Engineer: A lone tryptophan sits in the binding site of this target, a molecular chaperone from Bacilli.

The target sequence is: MKINITKLGLRKKSAEVKTTVGVVEKAQNLQIQLLKSDAVDFTNDDPLAVLETQKKMVQGLLQFMIDIFKLSDKEVEKIKSTLDFTDFQNFMAYVLFRFQGMSDEDWETVTKQQTEESADPKESN

The starting minibinder is: SELKRQIAYLAARAIFTLFEILALAADPVDEGPDNAPGKVRRIRRLSQELRNLKKDHYAKVAELAAQ

The two are predicted to dock like this:
């Protein structure tokens, strides 16, 4: 599976990811962990506990990215020092979408459908 | 199929929303103490949106399973 990684700010623009059983399992476990998180807990919990939970989630996202893209320590340090936190998190959402068996075309299709408020019938005229 | 794409997209949107909450919560209110109530309200609104996205995701999965 080829993933567009241009947003990571590395020299390479795409990464070839082997969709082994182990890699898919890691992606599924991470997605389940994220979807199990109740954001209401973040507003009502002790602030220190919220920060600890966020730190664990960020570390899990980073470790997943290291594992699937086979990032070197040098690449990891560059990402940590240069990539905006919001951009990193948005990129990880795209990656997890791809690991659900979706393509880049599927991503474009659903994002166009989401911005399509009424009929826009002339997209391919 | 379009239903499968919508299921995958709802999951991705839920993760986007969770990450936005994480970004807001990880950004301490020390730069703007007068903005702290606004951050909490924004996190609460995003939390409700996340809950709704999860419900829609489950409903779409159930719809697919019924086919």
């Amino acid at each position: 599976m080829k993933i567009n990684i241009t947003k990571l700010g590395l020299r390479k623009k795409s990464a070839e990811v082997k969709t082994t059983v182990g890699v898919v399992e890691k992606a599924q476990n991470l997605q389940i962990q994220l979807l199990k998180s109740d954001a209401v807990d973040f507003t009502n919990d002790d602030p220190l506990a919220v920060l600890e939970t966020q730190k664990k989630m960020v570390q899990g996202l980073l470790q997943f990215m290291i594992d699937i893209f086979k990032l070197s320590d040098k690449e990891v340090e560059k990402i940590k020092s240069t990539l905006d936190f919001t951009d990193f998190q948005n990129f990880m959402a795209y990656v997890l979408f791809r690991f659900q068996g979706m393509s880049d075309e599927d991503w474009e299709t659903v994002t166009k459908q989401q911005t399509e408020e009424s009929a826009d019938p002339k997209e391919s005229n | 199929s379009e239903l499968k794409r919508q299921i995958a997209y709802l999951a991705a949107r839920a993760i986007f929303t969770l990450f936005e909450i994480l970004a807001l919560a990880a950004d301490p209110v020390d730069e703007g103490p007068d903005n702290a109530p606004g951050k909490v309200r924004r996190i609460r609104r995003l939390s409700q949106e996340l809950r709704n996205l999860k419900k829609d995701h489950y409903a779409k999965v159930a719809e697919l399973a019924a086919q």

Analyst: Every structure and outcome here is computed, not measured. That tryptophan is the target's W107, which meets F16 on binder helix 1. This helix supplies most of the starting interface, with a smaller share from helix 2.

Engineer: What happens with the binder edit D30Y, at the far end of helix 1?

Analyst: It is predicted to be neutral and is not kept. Neither aspartate nor tyrosine makes a lasting contact here. Elsewhere, binder R5 and F19 lose touch with target V110 and L34, respectively.

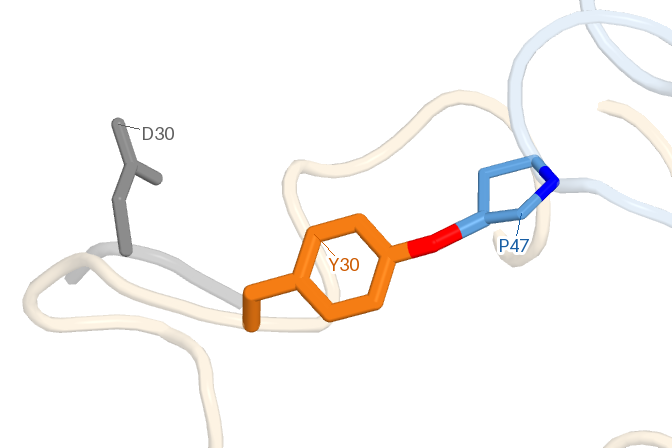
D30Y is shown near target P47, with the old binder overlaid on the new pose, the old side chain gray, the new one orange and the target blue. The close-ups each come from a single predicted structure, whose polar contacts are dashed; the text goes by what most predictions agree on, which may be fewer bonds.

Engineer: And A26V, a turn earlier?

Analyst: It ranks about level with the start, so alanine stays. Alanine only grazes target Q54, and the larger valine brushes target L51 and Q54 without settling against either.

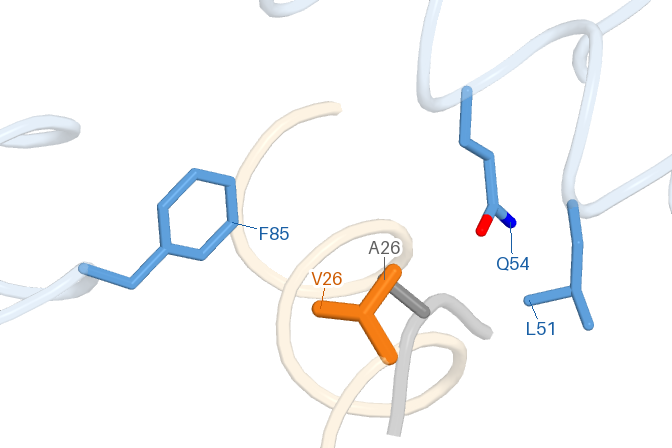
A26V is shown with target L51, Q54 and F85.

Engineer: What about V40A, on binder helix 2?

Analyst: The prediction is essentially unchanged, and the edit is dropped. Valine only skims target T43, so there is probably little to lose when alanine falls out of reach.

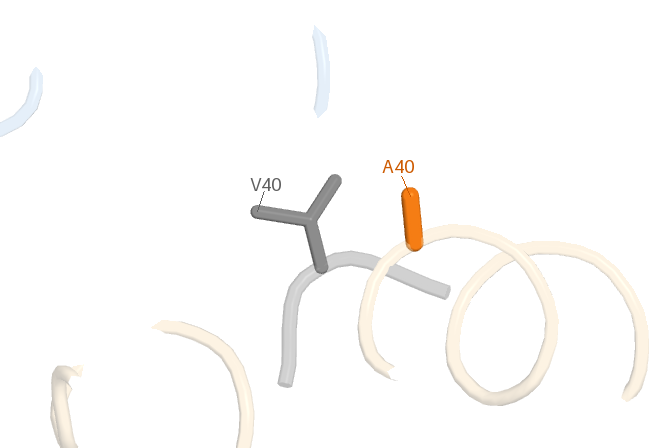
V40A is shown with no target residue near enough to draw.

Engineer: How does A11S on helix 1 fare?

Analyst: It ranks about the same and is not adopted. Alanine lightly touches target Q31, L35 and Q100. The serine variant's placement is uncertain, so the role of its hydroxyl is unknown.

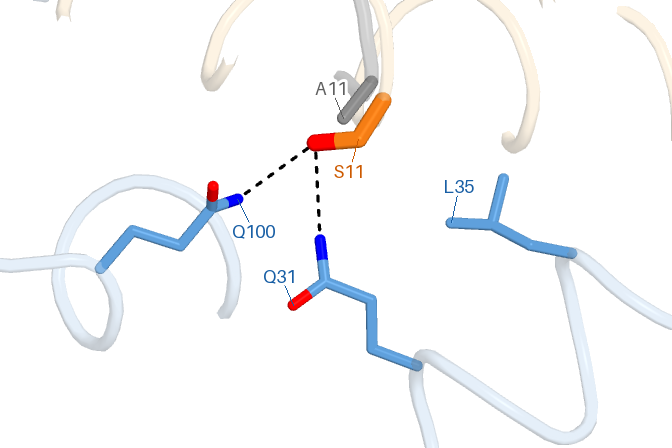
A11S is shown with target Q31, L35 and Q100.

Engineer: What does K54I do on helix 2?

Analyst: It is expected to hurt, so lysine stays. Lysine rests against target L35 and hydrogen-bonds to the backbone of target L35 and S37. The variant has no reliable pose, but an isoleucine side chain cannot donate those bonds, which may explain the drop.

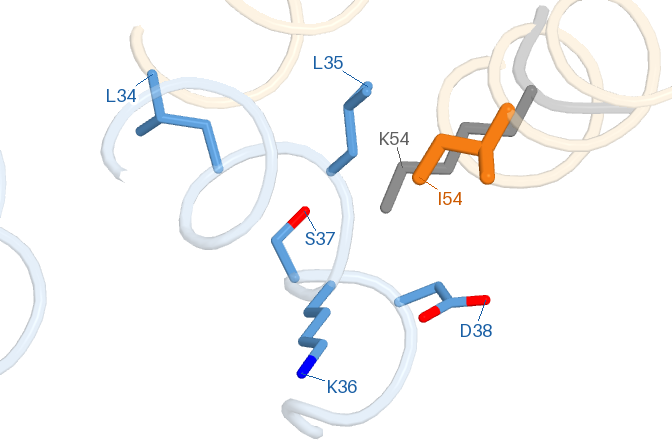
K54I is shown with target L34, L35, K36, S37 and D38.

Engineer: And R5Q+L18F+L22K, all on helix 1?

Analyst: The set comes out behind in the prediction and is discarded. In the start, binder R5 meets target D106 and V110, binder L18 meets target L34 and F42, and binder L22 meets target F42, Q54 and M57. The variant cannot be placed with confidence, and no single edit can be blamed.

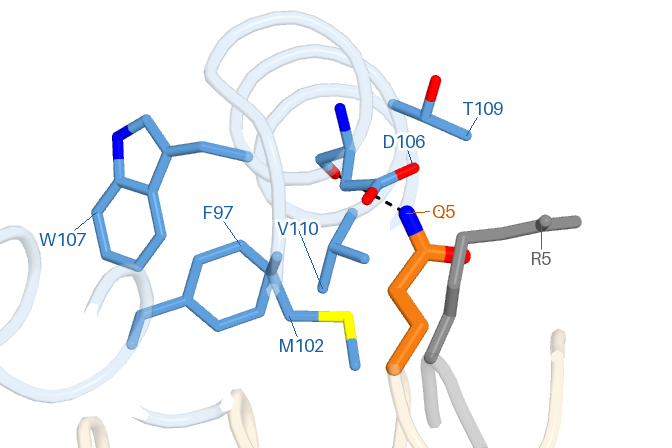
R5Q is shown with target F97, M102, D106, W107, T109 and V110.

Engineer: What about A8I, early in helix 1?

Analyst: It is predicted to diminish binding, leaving the start as the best design so far. Alanine nestles against target F97, Q100 and M102. A branched isoleucine may not fit there, though its pose is too uncertain to confirm that.

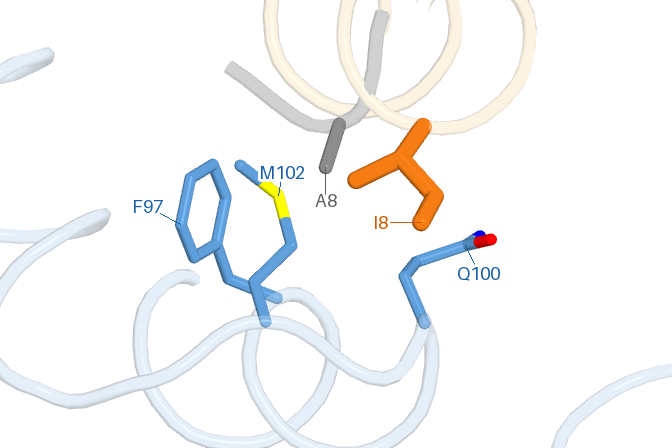
A8I is shown with target F97, Q100 and M102.

Engineer: How does L22R compare?

Analyst: It ranks higher and becomes the best design so far. Leucine lies against target F42, Q54 and M57, whereas arginine keeps Q54 and hydrogen-bonds to S37 in a target loop. Its long stem and polar tip plausibly suit this border between nonpolar and polar surface. The binder also shifts: its Y9 gains target F97 and D106, while its R5 leaves target V110 and its I43 leaves target T43.

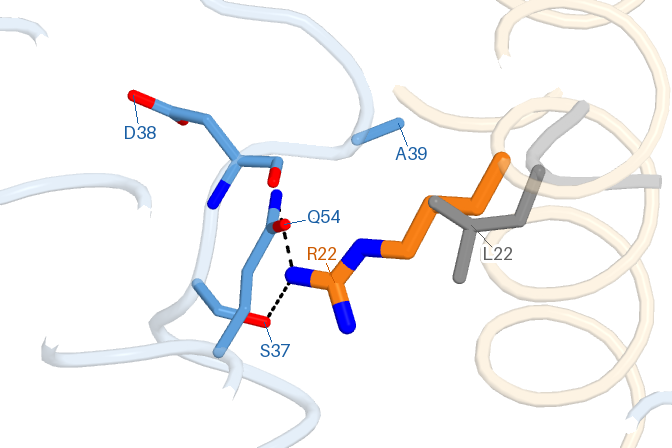
L22R is shown with target S37, D38, A39 and Q54, with the old binder overlaid on the new pose.

Engineer: On that design, what does A14L do in the middle of helix 1?

Analyst: It is predicted to be strongly deleterious and is dropped. Alanine just brushes target L35. Leucine may be too bulky, but without a trustworthy pose the contacts cannot explain so large a fall.

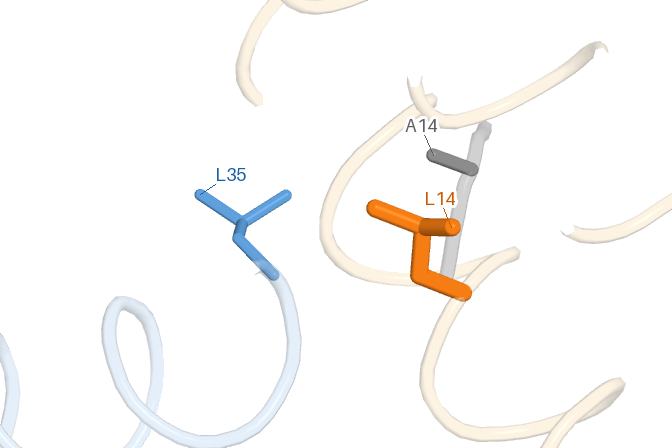
A14L is shown beside target L35.

Engineer: And I21V, further along?

Analyst: It comes out level in the prediction, so isoleucine stays. The shorter valine gives up target A39, and the binder shifts. Binder Y9 loses target F97 and D106, while binder L18 gains target S37 and binder A26 gains target Q54, perhaps an even trade.

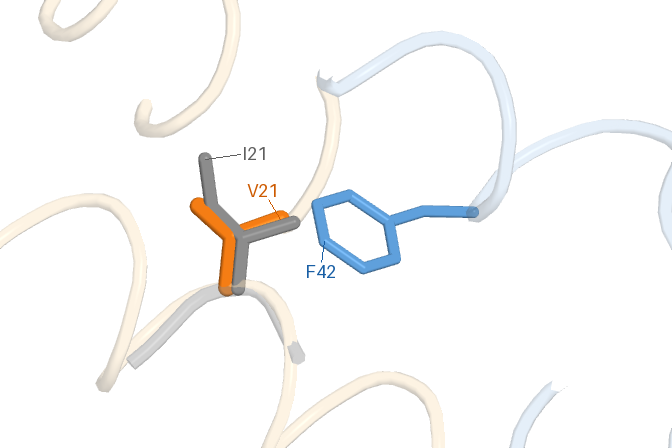
I21V is shown near target F42, with the old binder overlaid on the new pose.

Engineer: What about F16L+R22Q+E49L, spanning both helices?

Analyst: This trial ranks far lower, and nothing is carried forward. Beforehand, binder F16 contacts target N90, W107, T111 and Q114, binder R22 bonds to target S37, and binder E49 sits near the like-charged target E117. Removing that repulsion might seem helpful, but the new pose is unreliable and the edits' effects cannot be separated.

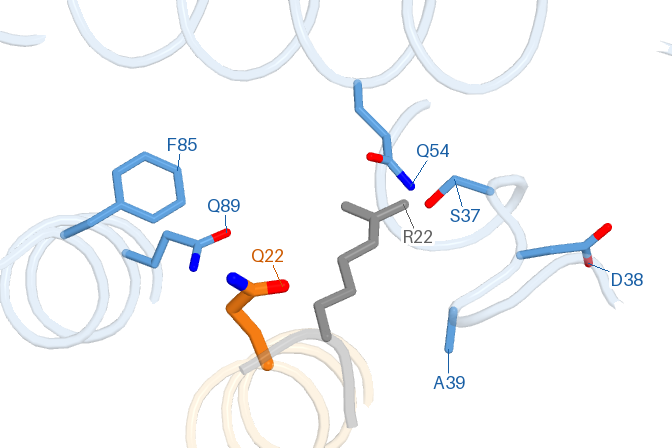
R22Q is shown with target S37, D38, A39, Q54, F85 and Q89, with the variant overlaid on the earlier pose.

Engineer: How does Y9I on helix 1 fare?

Analyst: It is predicted to boost binding and is kept. Tyrosine contacts target F97, D106, T109, V110 and Q113, with a hydrogen bond to D106. Isoleucine retains only F97, T109 and V110, but its compact shape may let its neighbours settle in. Binder R5 and R13 now hydrogen-bond to target T109 and Q113, respectively, and binder A12 meets target V110.

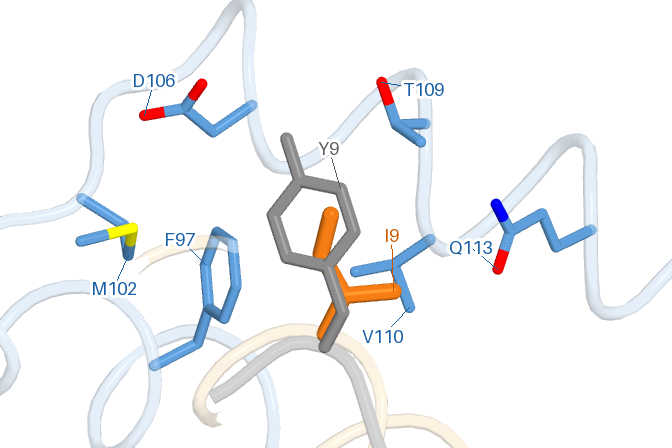
Y9I is shown with target F97, M102, D106, T109, V110 and Q113.

Engineer: And P28V, late in helix 1?

Analyst: It comes out ahead in the prediction and is carried forward. Proline has no consistent partner, while valine leans on target F42. Binder F19 gains target M57 and L61, and binder R22 trades target Q54 for a bond to the backbone of target D38. Both the nonpolar packing and the removal of a helix-disrupting proline could contribute.

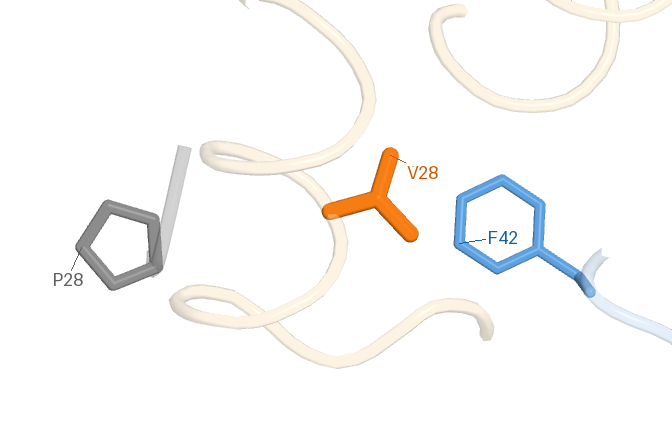
P28V is shown beside target F42, with the old binder overlaid on the new pose.

Engineer: What does L18A do?

Analyst: It is expected to hurt, so leucine remains. Leucine sits against target L34 and S37, and alanine reaches neither. Binder F19 also loses target M57, and binder V29 loses target V50, suggesting that leucine helps seat this stretch of helix.

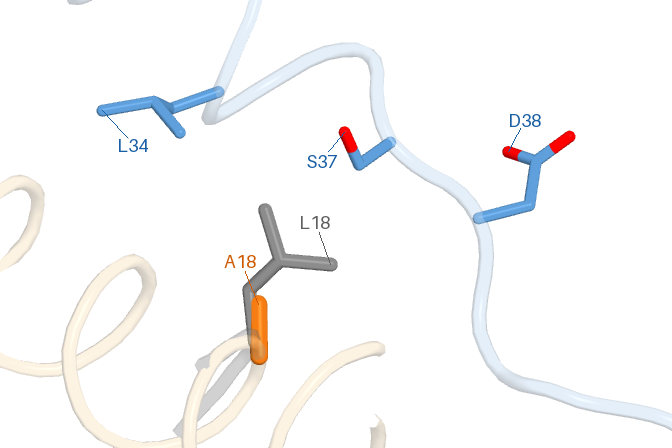
L18A is shown with target L34, S37 and D38.

Engineer: What about A11L?

Analyst: It ranks lower and is set aside. Leucine turns alanine's light touch on target L35 and Q100 into firm packing, and binder I15 gains target L96. However, binder R5 loses its bond to target T109, and binder I9 loses target F97 and T109. Added bulk may lever the start of the helix away.

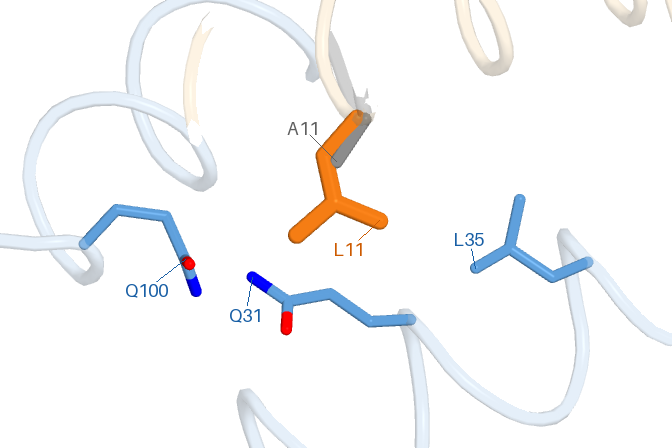
A11L is shown with target Q31, L35 and Q100.

Engineer: And R22A?

Analyst: It is predicted to be deleterious, so arginine stays. Alanine touches target Q54 but gives up target M57 and the backbone bond to D38. Binder F19, A25 and V29 also lose packing, although binder R13 gains a salt bridge to target E117. Arginine's reach and polar tip appear to matter.

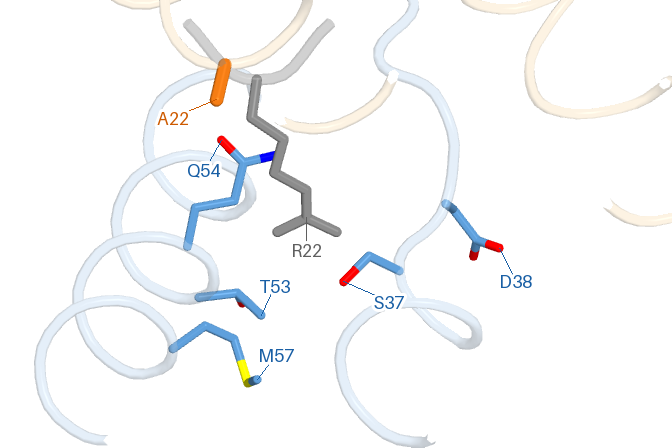
R22A is shown with target S37, D38, T53, Q54 and M57.

Engineer: How does A23N+A26V+D30Y, along one face of helix 1, compare?

Analyst: It is expected to help and becomes the best design so far. The old residues at most graze the target. Now binder N23 hydrogen-bonds to target Q54 and Q89, binder V26 presses against target L51 and Q54, and binder Y30 lies on target L51. Binder R22 regains target S37, while binder I9, A12 and R13 lose some contact. A26V and D30Y are each neutral in the starting design, so the gain could reflect A23N, cooperation or the changed background.

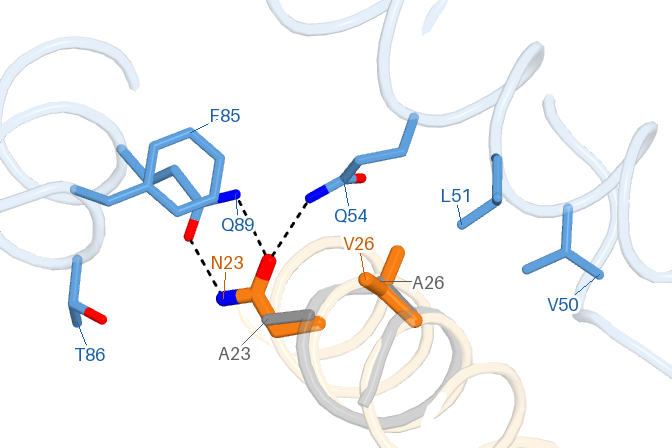
A23N and A26V are shown with target V50, L51, Q54, F85, T86 and Q89.

Engineer: What about F16L alone?

Analyst: It is predicted to be beneficial and is kept. Leucine holds on to target N90, A93 and Q114 but gives up W107 and V110. Binder I9, A12 and R13 recover target T109, F97 and Q113, respectively, so the smaller side chain may seat the helix better. The same edit belongs to a set that ranks far lower on an earlier design, which shows why a combined trial cannot judge its parts.

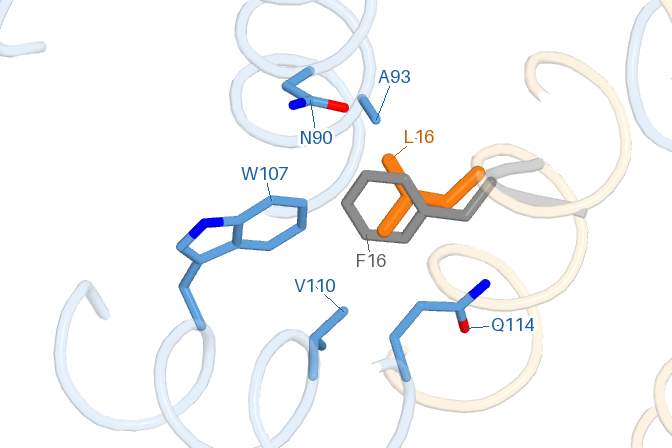
F16L is shown with target N90, A93, W107, V110 and Q114.

Engineer: And R5K, near the start of helix 1?

Analyst: It is predicted to be neutral, and arginine is retained. Lysine preserves the packing against target M102 and D106 and the salt bridge to D106, losing only the hydrogen bond to target T109. That bond seems dispensable here.

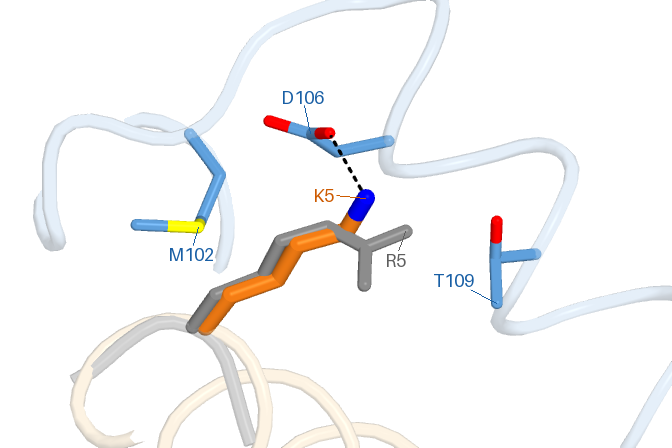
R5K is shown with target M102, D106 and T109.

Engineer: Which design is best overall?

Analyst: The one carrying Y9I+F16L+L22R+A23N+A26V+P28V+D30Y. It ranks far higher than the start, and its interface is predicted with confidence.

Its sequence is: SELKRQIAILAARAILTLFEIRNLAVDVVYEGPDNAPGKVRRIRRLSQELRNLKKDHYAKVAELAAQ

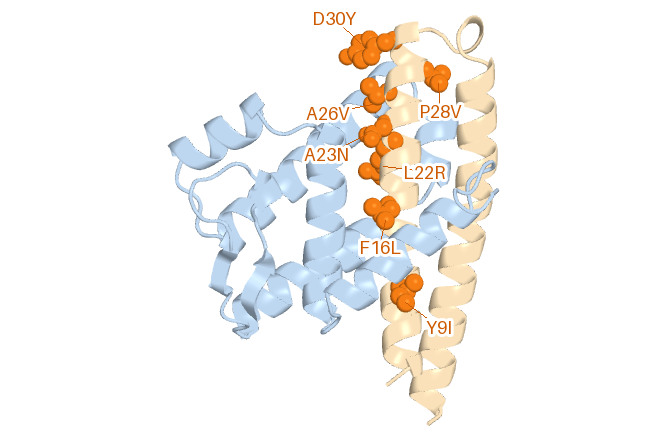
The whole final complex is shown with the target pale blue, the binder pale orange and the side chains that differ from the start as orange spheres.

Engineer: What does this target want from a binder?

Analyst: The predictions favor a long helix with closely fitted nonpolar side chains. Binder A8, I9 and A12 gather around target F97, binder L16 lies on target A93, and binder L18 and F19 cover target L34. At binder positions 9 and 16, medium aliphatic residues rank above the original aromatics. Binder V26 and Y30 cover target L51, though they are favored only as a set with N23. Valine is preferred to proline at position 28, although its contact with target F42 does not persist in the final model.

Polar groups are favored where they find partners: binder R22 and K54 at the target loop around S37, binder N23 between target Q54 and Q89, and either arginine or lysine at binder position 5, opposite target D106. On the binder, the predictions argue against bulky replacements for A8, A11 and A14, against trimming L18 or R22 to alanine, and against exchanging K54 for a nonpolar isoleucine.